A phenylalanine on one helix of the target lay at the centre of this site, where several side chains of a 79-residue minibinder converged. The target was a DUF4154 domain-containing protein from Flexibacter flexilis DSM 6793.

Target sequence: MKKHLQIIFTIILFSFNSYAQNSDHKFHSVFIMNFIKYIQWPNVNSDFVIGVLGNADIVEELERSVANKNVSGQKIIVKTFDKVSDIDNCQVLYIPQGKSKLLADVITKVSGKNTLIITEKSGLADKGSGINFVLKDGRWKFELNKDATEKAGLKVSSDLLRLAILI

Starting binder: MPTPESAKRFLRNFAGLMEPFGEDLLDLDSFESLAEDAEEYLRFLRRYDPAAFESYLRYLESQPKPIMRRAAARFRRIP

Modelled complex:
Amino acid sequence: MKKHLQIIFTIILFSFNSYAQNSDHKFHSVFIMNFIKYIQWPNVNSDFVIGVLGNADIVEELERSVANKNVSGQKIIVKTFDKVSDIDNCQVLYIPQGKSKLLADVITKVSGKNTLIITEKSGLADKGSGINFVLKDGRWKFELNKDATEKAGLKVSSDLLRLAILI
Amino acid sequence: MPTPESAKRFLRNFAGLMEPFGEDLLDLDSFESLAEDAEEYLRFLRRYDPAAFESYLRYLESQPKPIMRRAAARFRRIP
Repeated sequence: MKKHLQIIFTIILFSFNSYAQNSDHKFHSVFIMNFIKYIQWPNVNSDFVIGVLGNADIVEELERSVANKNVSGQKIIVKTFDKVSDIDNCQVLYIPQGKSKLLADVITKVSGKNTLIITEKSGLADKGSGINFVLKDGRWKFELNKDATEKAGLKVSSDLLRLAILI
Repeated sequence: MPTPESAKRFLRNFAGLMEPFGEDLLDLDSFESLAEDAEEYLRFLRRYDPAAFESYLRYLESQPKPIMRRAAARFRRIP
């Protein structure tokens, strides 16, 4: 009887851990909205698309964050892509941590496009992600690969560069 | 359902957002949404860990950036 209670208690604790992980996506969504504000995309002539590779928990937070917002008069929308081959026009592509192995394939897929790749796993900014979330001293920060953003044809404000960990 | 651990994690990251961005660079709508969430976590801490609640507000009050001191003043007024 006591072992069954311990198992139930462990399952409840795991659920609380999942809840804690969801709050990280609220902060990532706020960072992404600031990136959109302080980076210039050339020729935004249609919906500004925030792409997400796969189905990730951040999608709900992003959809809430973009509600009733625009960039250069264009609506901001969130779009999911099940796999790399499905990726089409997007101005931001978020790669969830569980999809980090696909970075090289994504870089190839969006080569020559104006797509900001955003990742959240140690080392990926060095491997060509434009922006990579890192946890430092219990606080979220971001690395910015200036060469990657320039190759994507994006102009990053000096204000945003000052806040970044430059790669 | 908040826990002391999830509340402290959120509040640490909330302070970590204000410190580098400050009031000049932070998108106000995004900040307001997070500030509302922070109030809910602080209500939880005030009830279940009042020492942590007080420590967090004193931390914000001591910061050189005005946005952090104004957040503390706001949080002191939580009903």

That phenylalanine, F27, formed a hydrophobic patch with V30 and F31, covered by the binder's F10, F14, L17, F21 and L34. Around it, the target's D24, K26, K69 and R139 made salt bridges to the binder. All structures and changes in binding described here were computational predictions, and none was measured in the laboratory. Each variant was built from, and compared with, the incumbent, the best design up to that point.

## Variant 1: positions 17, 19 and 25

The binder edits L17->F, E19->R and L25->T together caused a large decrease in predicted affinity. In helix 1, F17 kept the leucine's contacts with the target's V30 and F31 and also reached F27, although the binder's F14 lost touch with that ring. R19 put a positive charge beside the target's R139, where glutamate had made a salt bridge. In the following loop, T25 retained a backbone hydrogen bond to the target's Y38 but gave up the leucine's packing against Y38, D159 and L163. Repulsion and lost packing were both plausible costs, but could not be separated. The starting design remained the incumbent.

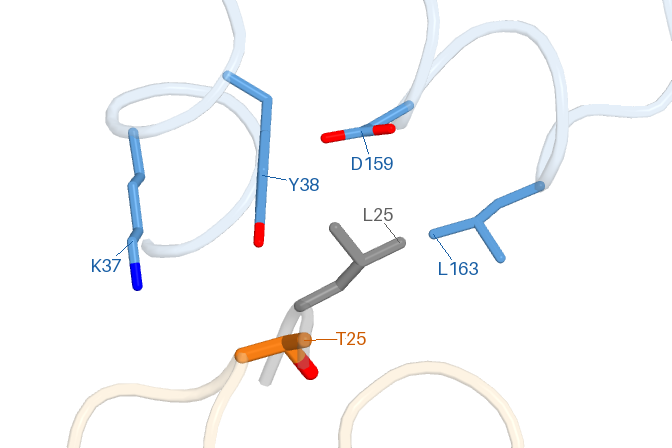
L25->T near the target's K37, Y38, D159 and L163, with the old side chain gray, the new one orange and target residues blue. Each close-up shows one of several predicted models, with close polar atoms joined by dashes; some don't hold up in repeat predictions, and the text doesn't count them.

## Variant 2: position 28

With L28->N, predicted affinity increased. Neither side chain at this binder loop position made steady contact with the target. Elsewhere, the binder's R12 settled against the target's R139, and its S33 and L34 engaged K26, while L25 lost its backbone hydrogen bond to Y38. The benefit was probably indirect, perhaps a change in the loop's preferred shape. This variant became the incumbent.

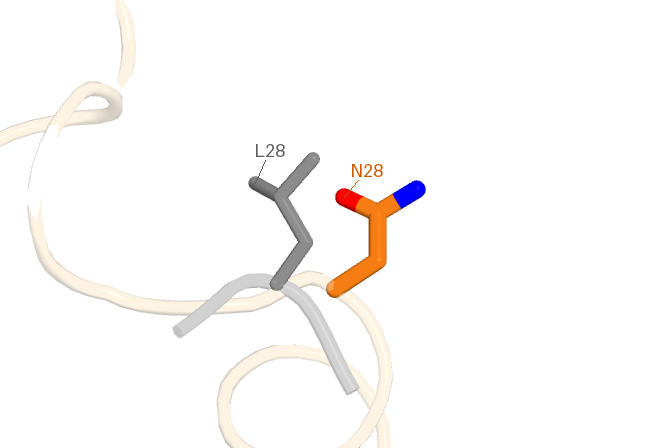
L28->N, with no target residue close enough to be drawn.

## Variant 3: position 12

R12->D left predicted affinity about the same. The arginine in binder helix 1 had rested against the target's G138 and R139; the aspartate stayed against R139 and formed a salt bridge with it. A new ion pair may earn little at a protein's edge, where water competes for both charges. The edit was not kept.

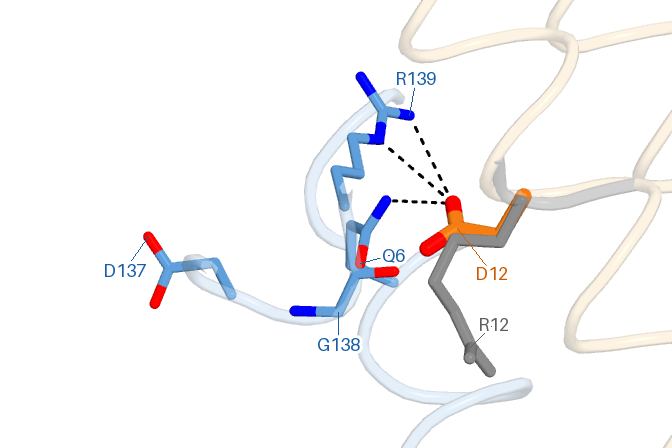
R12->D near the target's Q6, D137, G138 and R139, with the old binder laid onto the new pose.

## Variant 4: positions 1, 29 and 30

Predicted affinity rose when M1->G, D29->P and S30->G were combined. The binder's terminal methionine had only grazed the target's Y19, and glycine made no steady contact. At the start of helix 2, P29 gave up a salt bridge with the target's K69, and G30 touched V30 more lightly than serine had.

The pose shifted as well. The binder's N13 gained a hydrogen bond to the target's G138 backbone and contact with R139, and P20 reached L163, while L25 withdrew from Y38, D159 and L163. Proline suits the first turn of a helix and glycine frees space, so the binder may have seated itself better, though no single edit could be credited. All three entered the new incumbent.

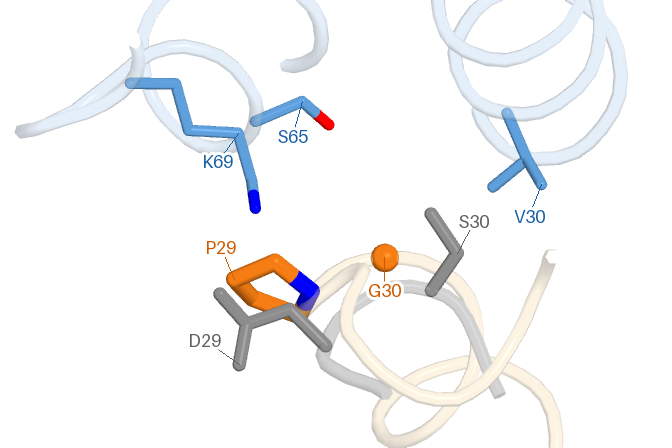
D29->P and S30->G near the target's V30, S65 and K69, with the old binder laid onto the new pose.

## Variant 5: position 25

L25->P decreased predicted affinity. By now the binder's leucine only brushed the target's V30 and N34, and proline still brushed N34. The larger changes were nearby: the binder's D24 lost a backbone hydrogen bond to the target's K37, and D27 lost a salt bridge to the same lysine. Proline's constrained backbone may have bent the loop away from these partners. The incumbent kept L25.

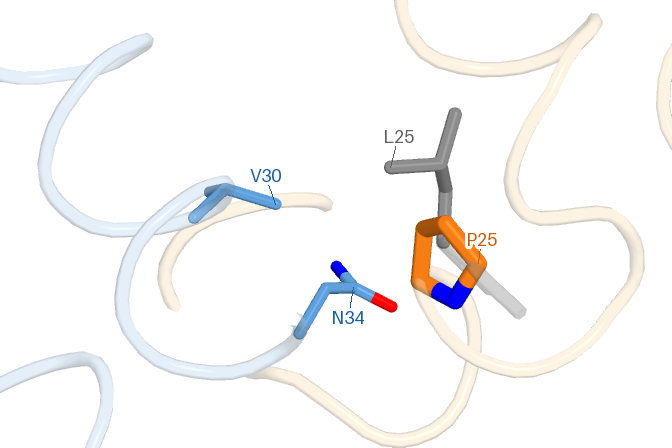
L25->P beside the target's V30 and N34.

## Variant 6: position 20

The edit P20->M brought an increase in predicted affinity. Proline, in binder helix 1, had reached only the target's L163. Methionine kept that contact and extended to the target's F31 and F142. Its long, flexible, nonpolar side chain probably filled hydrophobic space that proline could not, and removing a proline may also have eased the helix. M20 was carried forward in the new incumbent.

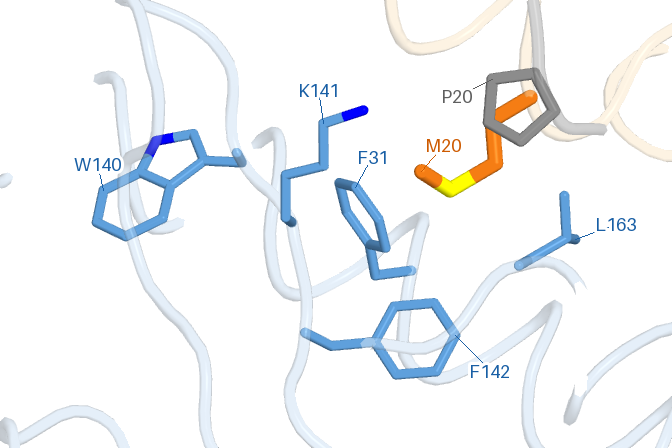
P20->M among the target's F31, W140, K141, F142 and L163.

## Variant 7: positions 21, 24 and 25

Predicted affinity fell with the binder edits F21->A, D24->F and L25->T. F21 had nestled among the target's F31, N34, Y38 and L163, whereas alanine made no steady contact. F24 moved into much the same space, also reaching F142 and L160, but lacked the aspartate's hydrogen bonds to K37 and Y38. T25 hydrogen-bonded to the target's N34 and lay against K37, while the binder's M20 lost F142. A ring supplied from the loop apparently did not make up for the combined losses, and the incumbent stood.

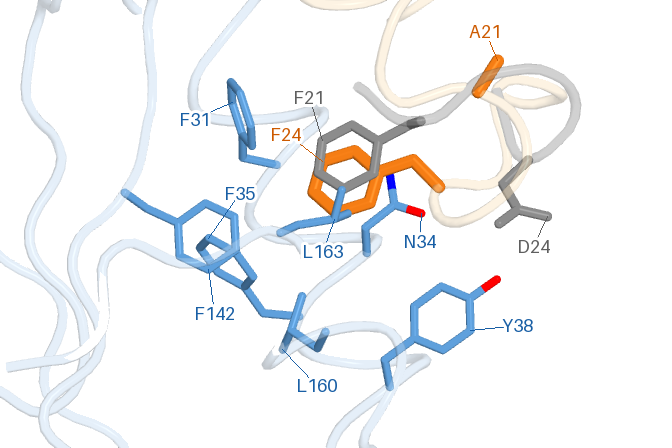
D24->F and F21->A near the target's F31, N34, F35, Y38, F142, L160 and L163, with the old binder laid onto the new pose.

## Variant 8: position 9

R9->A made no appreciable difference to predicted affinity. The arginine in binder helix 1 had formed a salt bridge with the target's D24, and alanine merely skimmed G138. That ion pair seemed to contribute little on balance. R9 stayed in the incumbent.

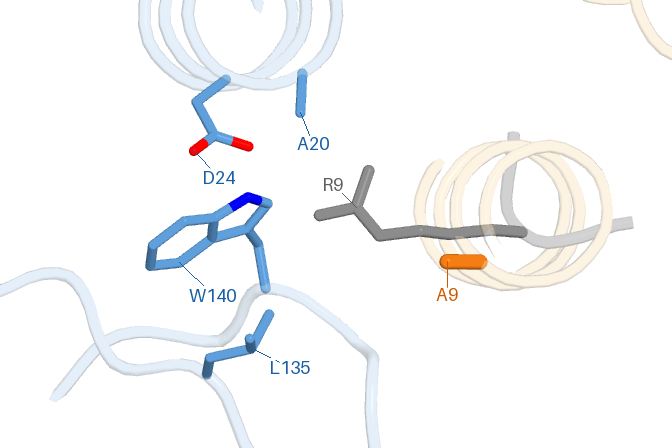
R9->A near the target's A20, D24, L135 and W140.

## Variant 9: position 31

After the binder edit F31->Y, predicted affinity held steady. Both rings, in helix 2, made only glancing contact with the target's V30, and the added hydroxyl found no target partner. The edit was set aside.

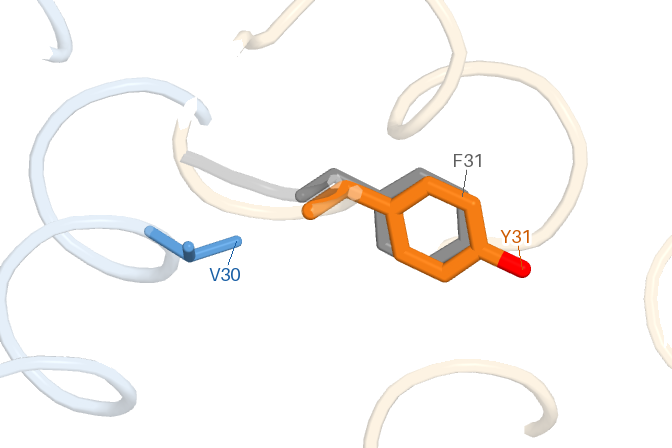
The binder's F31->Y beside the target's V30.

## Variant 10: position 30

G30->Q gave neither an increase nor a decrease in predicted affinity. Where the binder's glycine had lightly touched the target's V30 and S65, glutamine lay along K26, R64 and S65 and hydrogen-bonded to E61. The binder's D27, however, lost its salt bridge with K69. Gains and losses on this polar rim may have cancelled, and G30 was retained.

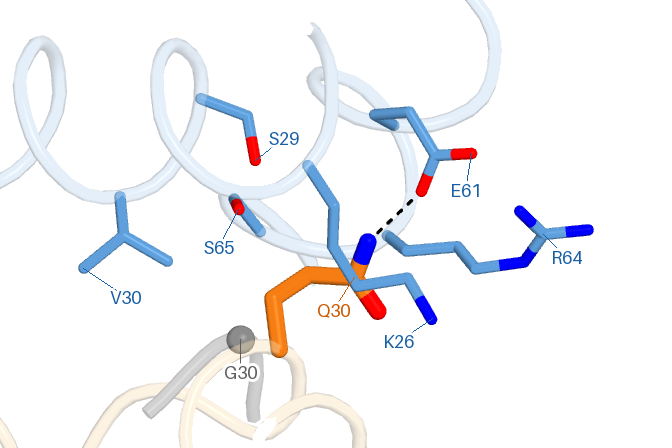
G30->Q near the target's K26, S29, V30, E61, R64 and S65.

## Variant 11: positions 1, 4 and 33

Together, G1->M, P4->L and S33->E left predicted affinity essentially unchanged. Binder positions 1 and 4 had no steady target contact before or after. In helix 2, E33 traded the serine's hydrogen bond to the target's K26 for a salt bridge with R64, but also approached the like charge of E61. Attraction and repulsion may have balanced. None of the edits was adopted.

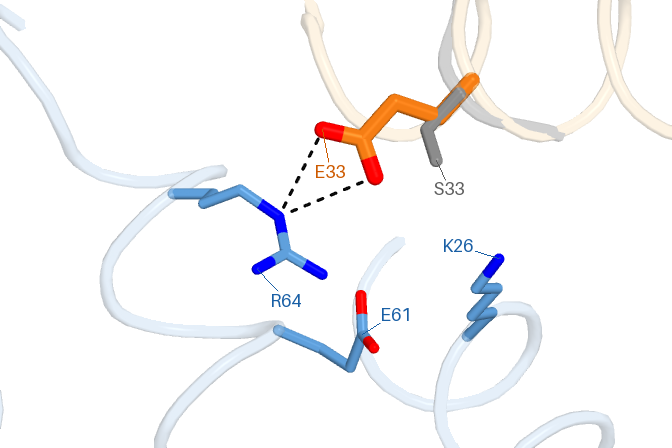
S33->E near the target's K26, E61 and R64.

## Variant 12: position 16

Predicted affinity stayed level with G16->A. The added methyl group in binder helix 1 firmed up a faint contact with the target's R139, but that arginine lost its salt bridge to the binder's E19 and its hydrogen bond to Y59. One way of holding R139 seemed to replace another, and the incumbent was unchanged.

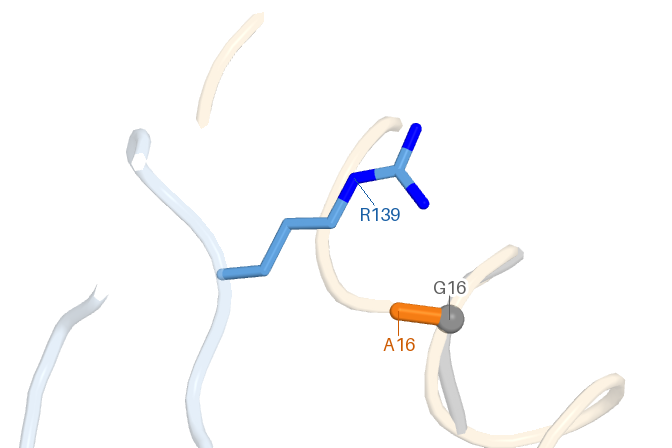
G16->A beside the target's R139.

## Variant 13: positions 17, 19 and 25

The combination of L17->F, E19->F and L25->N lowered predicted affinity. The binder's F17 met the same target residues as leucine had: F27, V30 and F31. F19 abandoned the salt bridge with R139 and found no steady partner. N25 hydrogen-bonded to the target's N34, while the binder's N28 lost a hydrogen bond it had acquired to S65. As in variant 1, enlarging residue 17 came with replacing E19 and L25, so the cause remained unresolved. The edits were dropped.

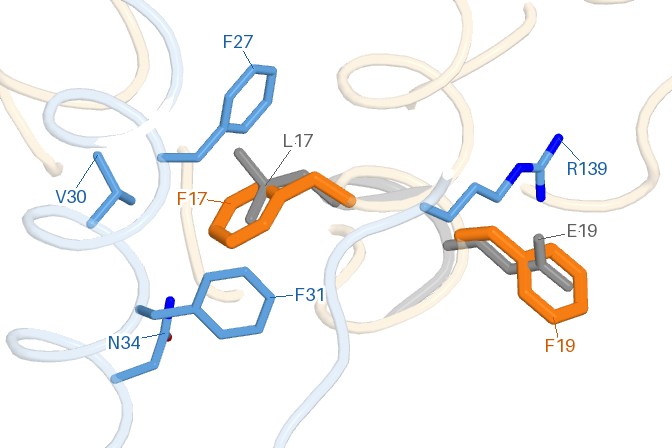
L17->F and E19->F near the target's F27, V30, F31, N34 and R139.

## Variant 14: positions 24, 30 and 34

A large decrease in predicted affinity followed the binder edits D24->Y, G30->L and L34->Y. Y24 lay against the target's K37 and Y38 without the aspartate's hydrogen bonds, and L30 leaned on R64. In helix 2, L34 had covered the target's K26, F27 and V30; tyrosine hydrogen-bonded to S29 and the K26 backbone but lost F27. The binder loop also lost its links to S65 and K69. A bulkier, more polar residue 34 may have fitted the hydrophobic patch poorly, although it was never tested alone. The incumbent was retained.

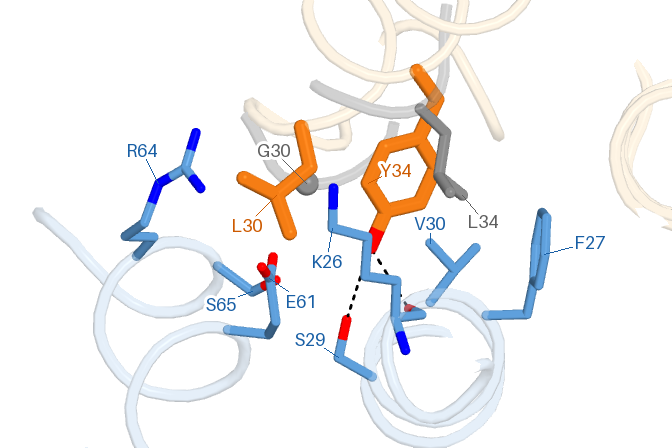
L34->Y and G30->L near the target's K26, F27, S29, V30, E61, R64 and S65.

## Variant 15: position 19

E19->K had little effect on predicted affinity. The binder's lysine made no steady target contact, so the salt bridge with R139 disappeared, as did Y59's hydrogen bond to that arginine. Losing this bridge alone was therefore unlikely to explain variants 1 and 13, which shifted suspicion toward positions 17 and 25. E19 was kept.

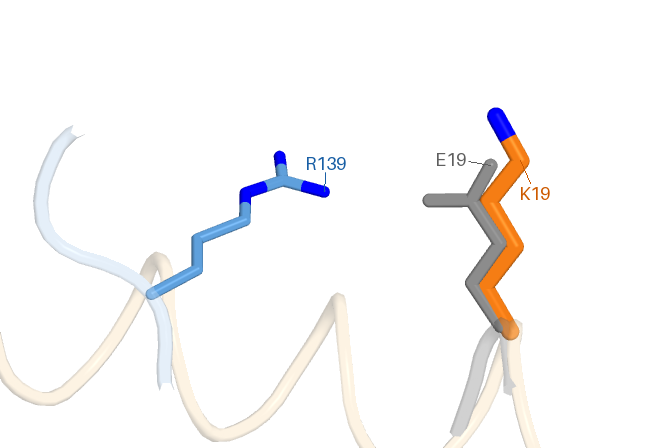
E19->K near the target's R139.

## Variant 16: positions 10, 14 and 24

With the binder edits F10->H, F14->Y and D24->Y, predicted affinity remained comparable to the incumbent's. Both new rings in helix 1 stayed against the target's F27. Y24 rested on K37 and Y38 and this time preserved the backbone hydrogen bond to K37, though the binder's D27 lost its salt bridges to K37 and K69. Tolerance of Y24 here suggested that the decrease in variant 14 involved positions 30 or 34. Nothing was carried forward.

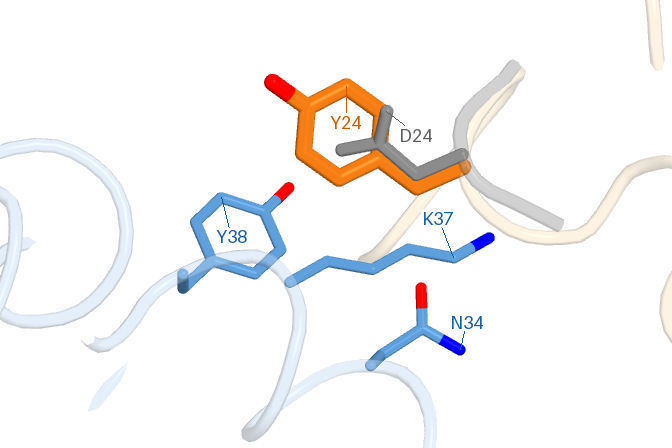
The binder's D24->Y near the target's N34, K37 and Y38.

## Variant 17: positions 17, 31 and 33

The binder edits L17->A, F31->L and S33->R produced no clear change in predicted affinity. A17 kept only a faint touch of the target's F31, and L31 made no steady contact. R33 mirrored the earlier glutamate, forming a salt bridge with the target's E61 while approaching the like charge of R64; it also hydrogen-bonded to S65. New contacts from the binder's N13 to W140 and M20 to K141 may have offset the lost leucine packing, but the contacts gave no firm explanation. The incumbent stayed.

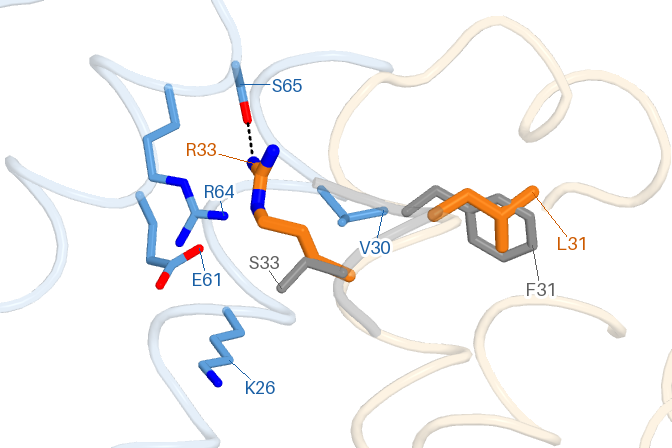
The binder's S33->R and F31->L near the target's K26, V30, E61, R64 and S65.

## The resulting design

Variant 6 was the best design overall, carrying M1->G, P20->M, L28->N, D29->P and S30->G. Its predicted affinity was far higher than that of the starting binder, and its interface was modelled with confidence.

Final binder: GPTPESAKRFLRNFAGLMEMFGEDLLDNPGFESLAEDAEEYLRFLRRYDPAAFESYLRYLESQPKPIMRRAAARFRRIP

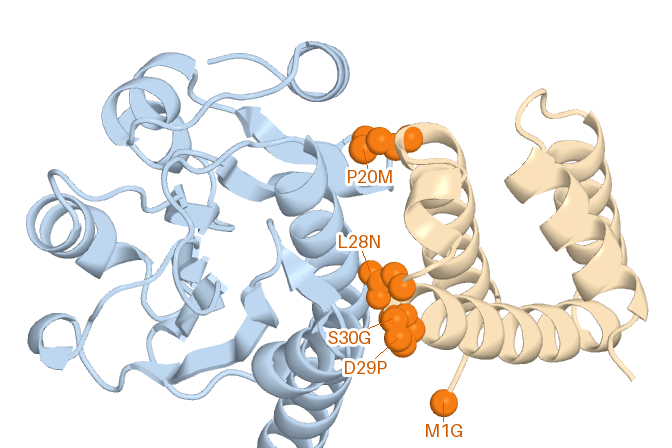
The final complex, with the target pale blue, the binder pale orange and side chains that differ from the start shown as orange spheres.

## What the predictions favored

The predictions favored nonpolar coverage of the target's F27, V30, F31, F142 and L163. On the binder, this meant rings at 10 and 14, where more polar ones were tolerated, leucine at 34, phenylalanine at 21 and a long, flexible side chain at 20. Methionine at 20 was the clearest direct gain; the support for F21 and L34 came only from combined edits. Leucine at 17 could shrink to alanine in one combination, whereas both variants with phenylalanine there fared worse.

Around this core, the binder's N13 hydrogen-bonded to the target backbone at G138 and W140, and the loop held K37, Y38, S65 and K69. The predictions favored asparagine at 28 and the set of edits that included P29 and G30. They argued against replacing L25, above all with a backbone-constraining proline, and against adding bulk at 30 and 34 together. Making or breaking peripheral salt bridges through binder positions 9, 12, 19 and 33 generally did little, leaving hydrophobic fit and loop shape as the likelier sources of predicted affinity.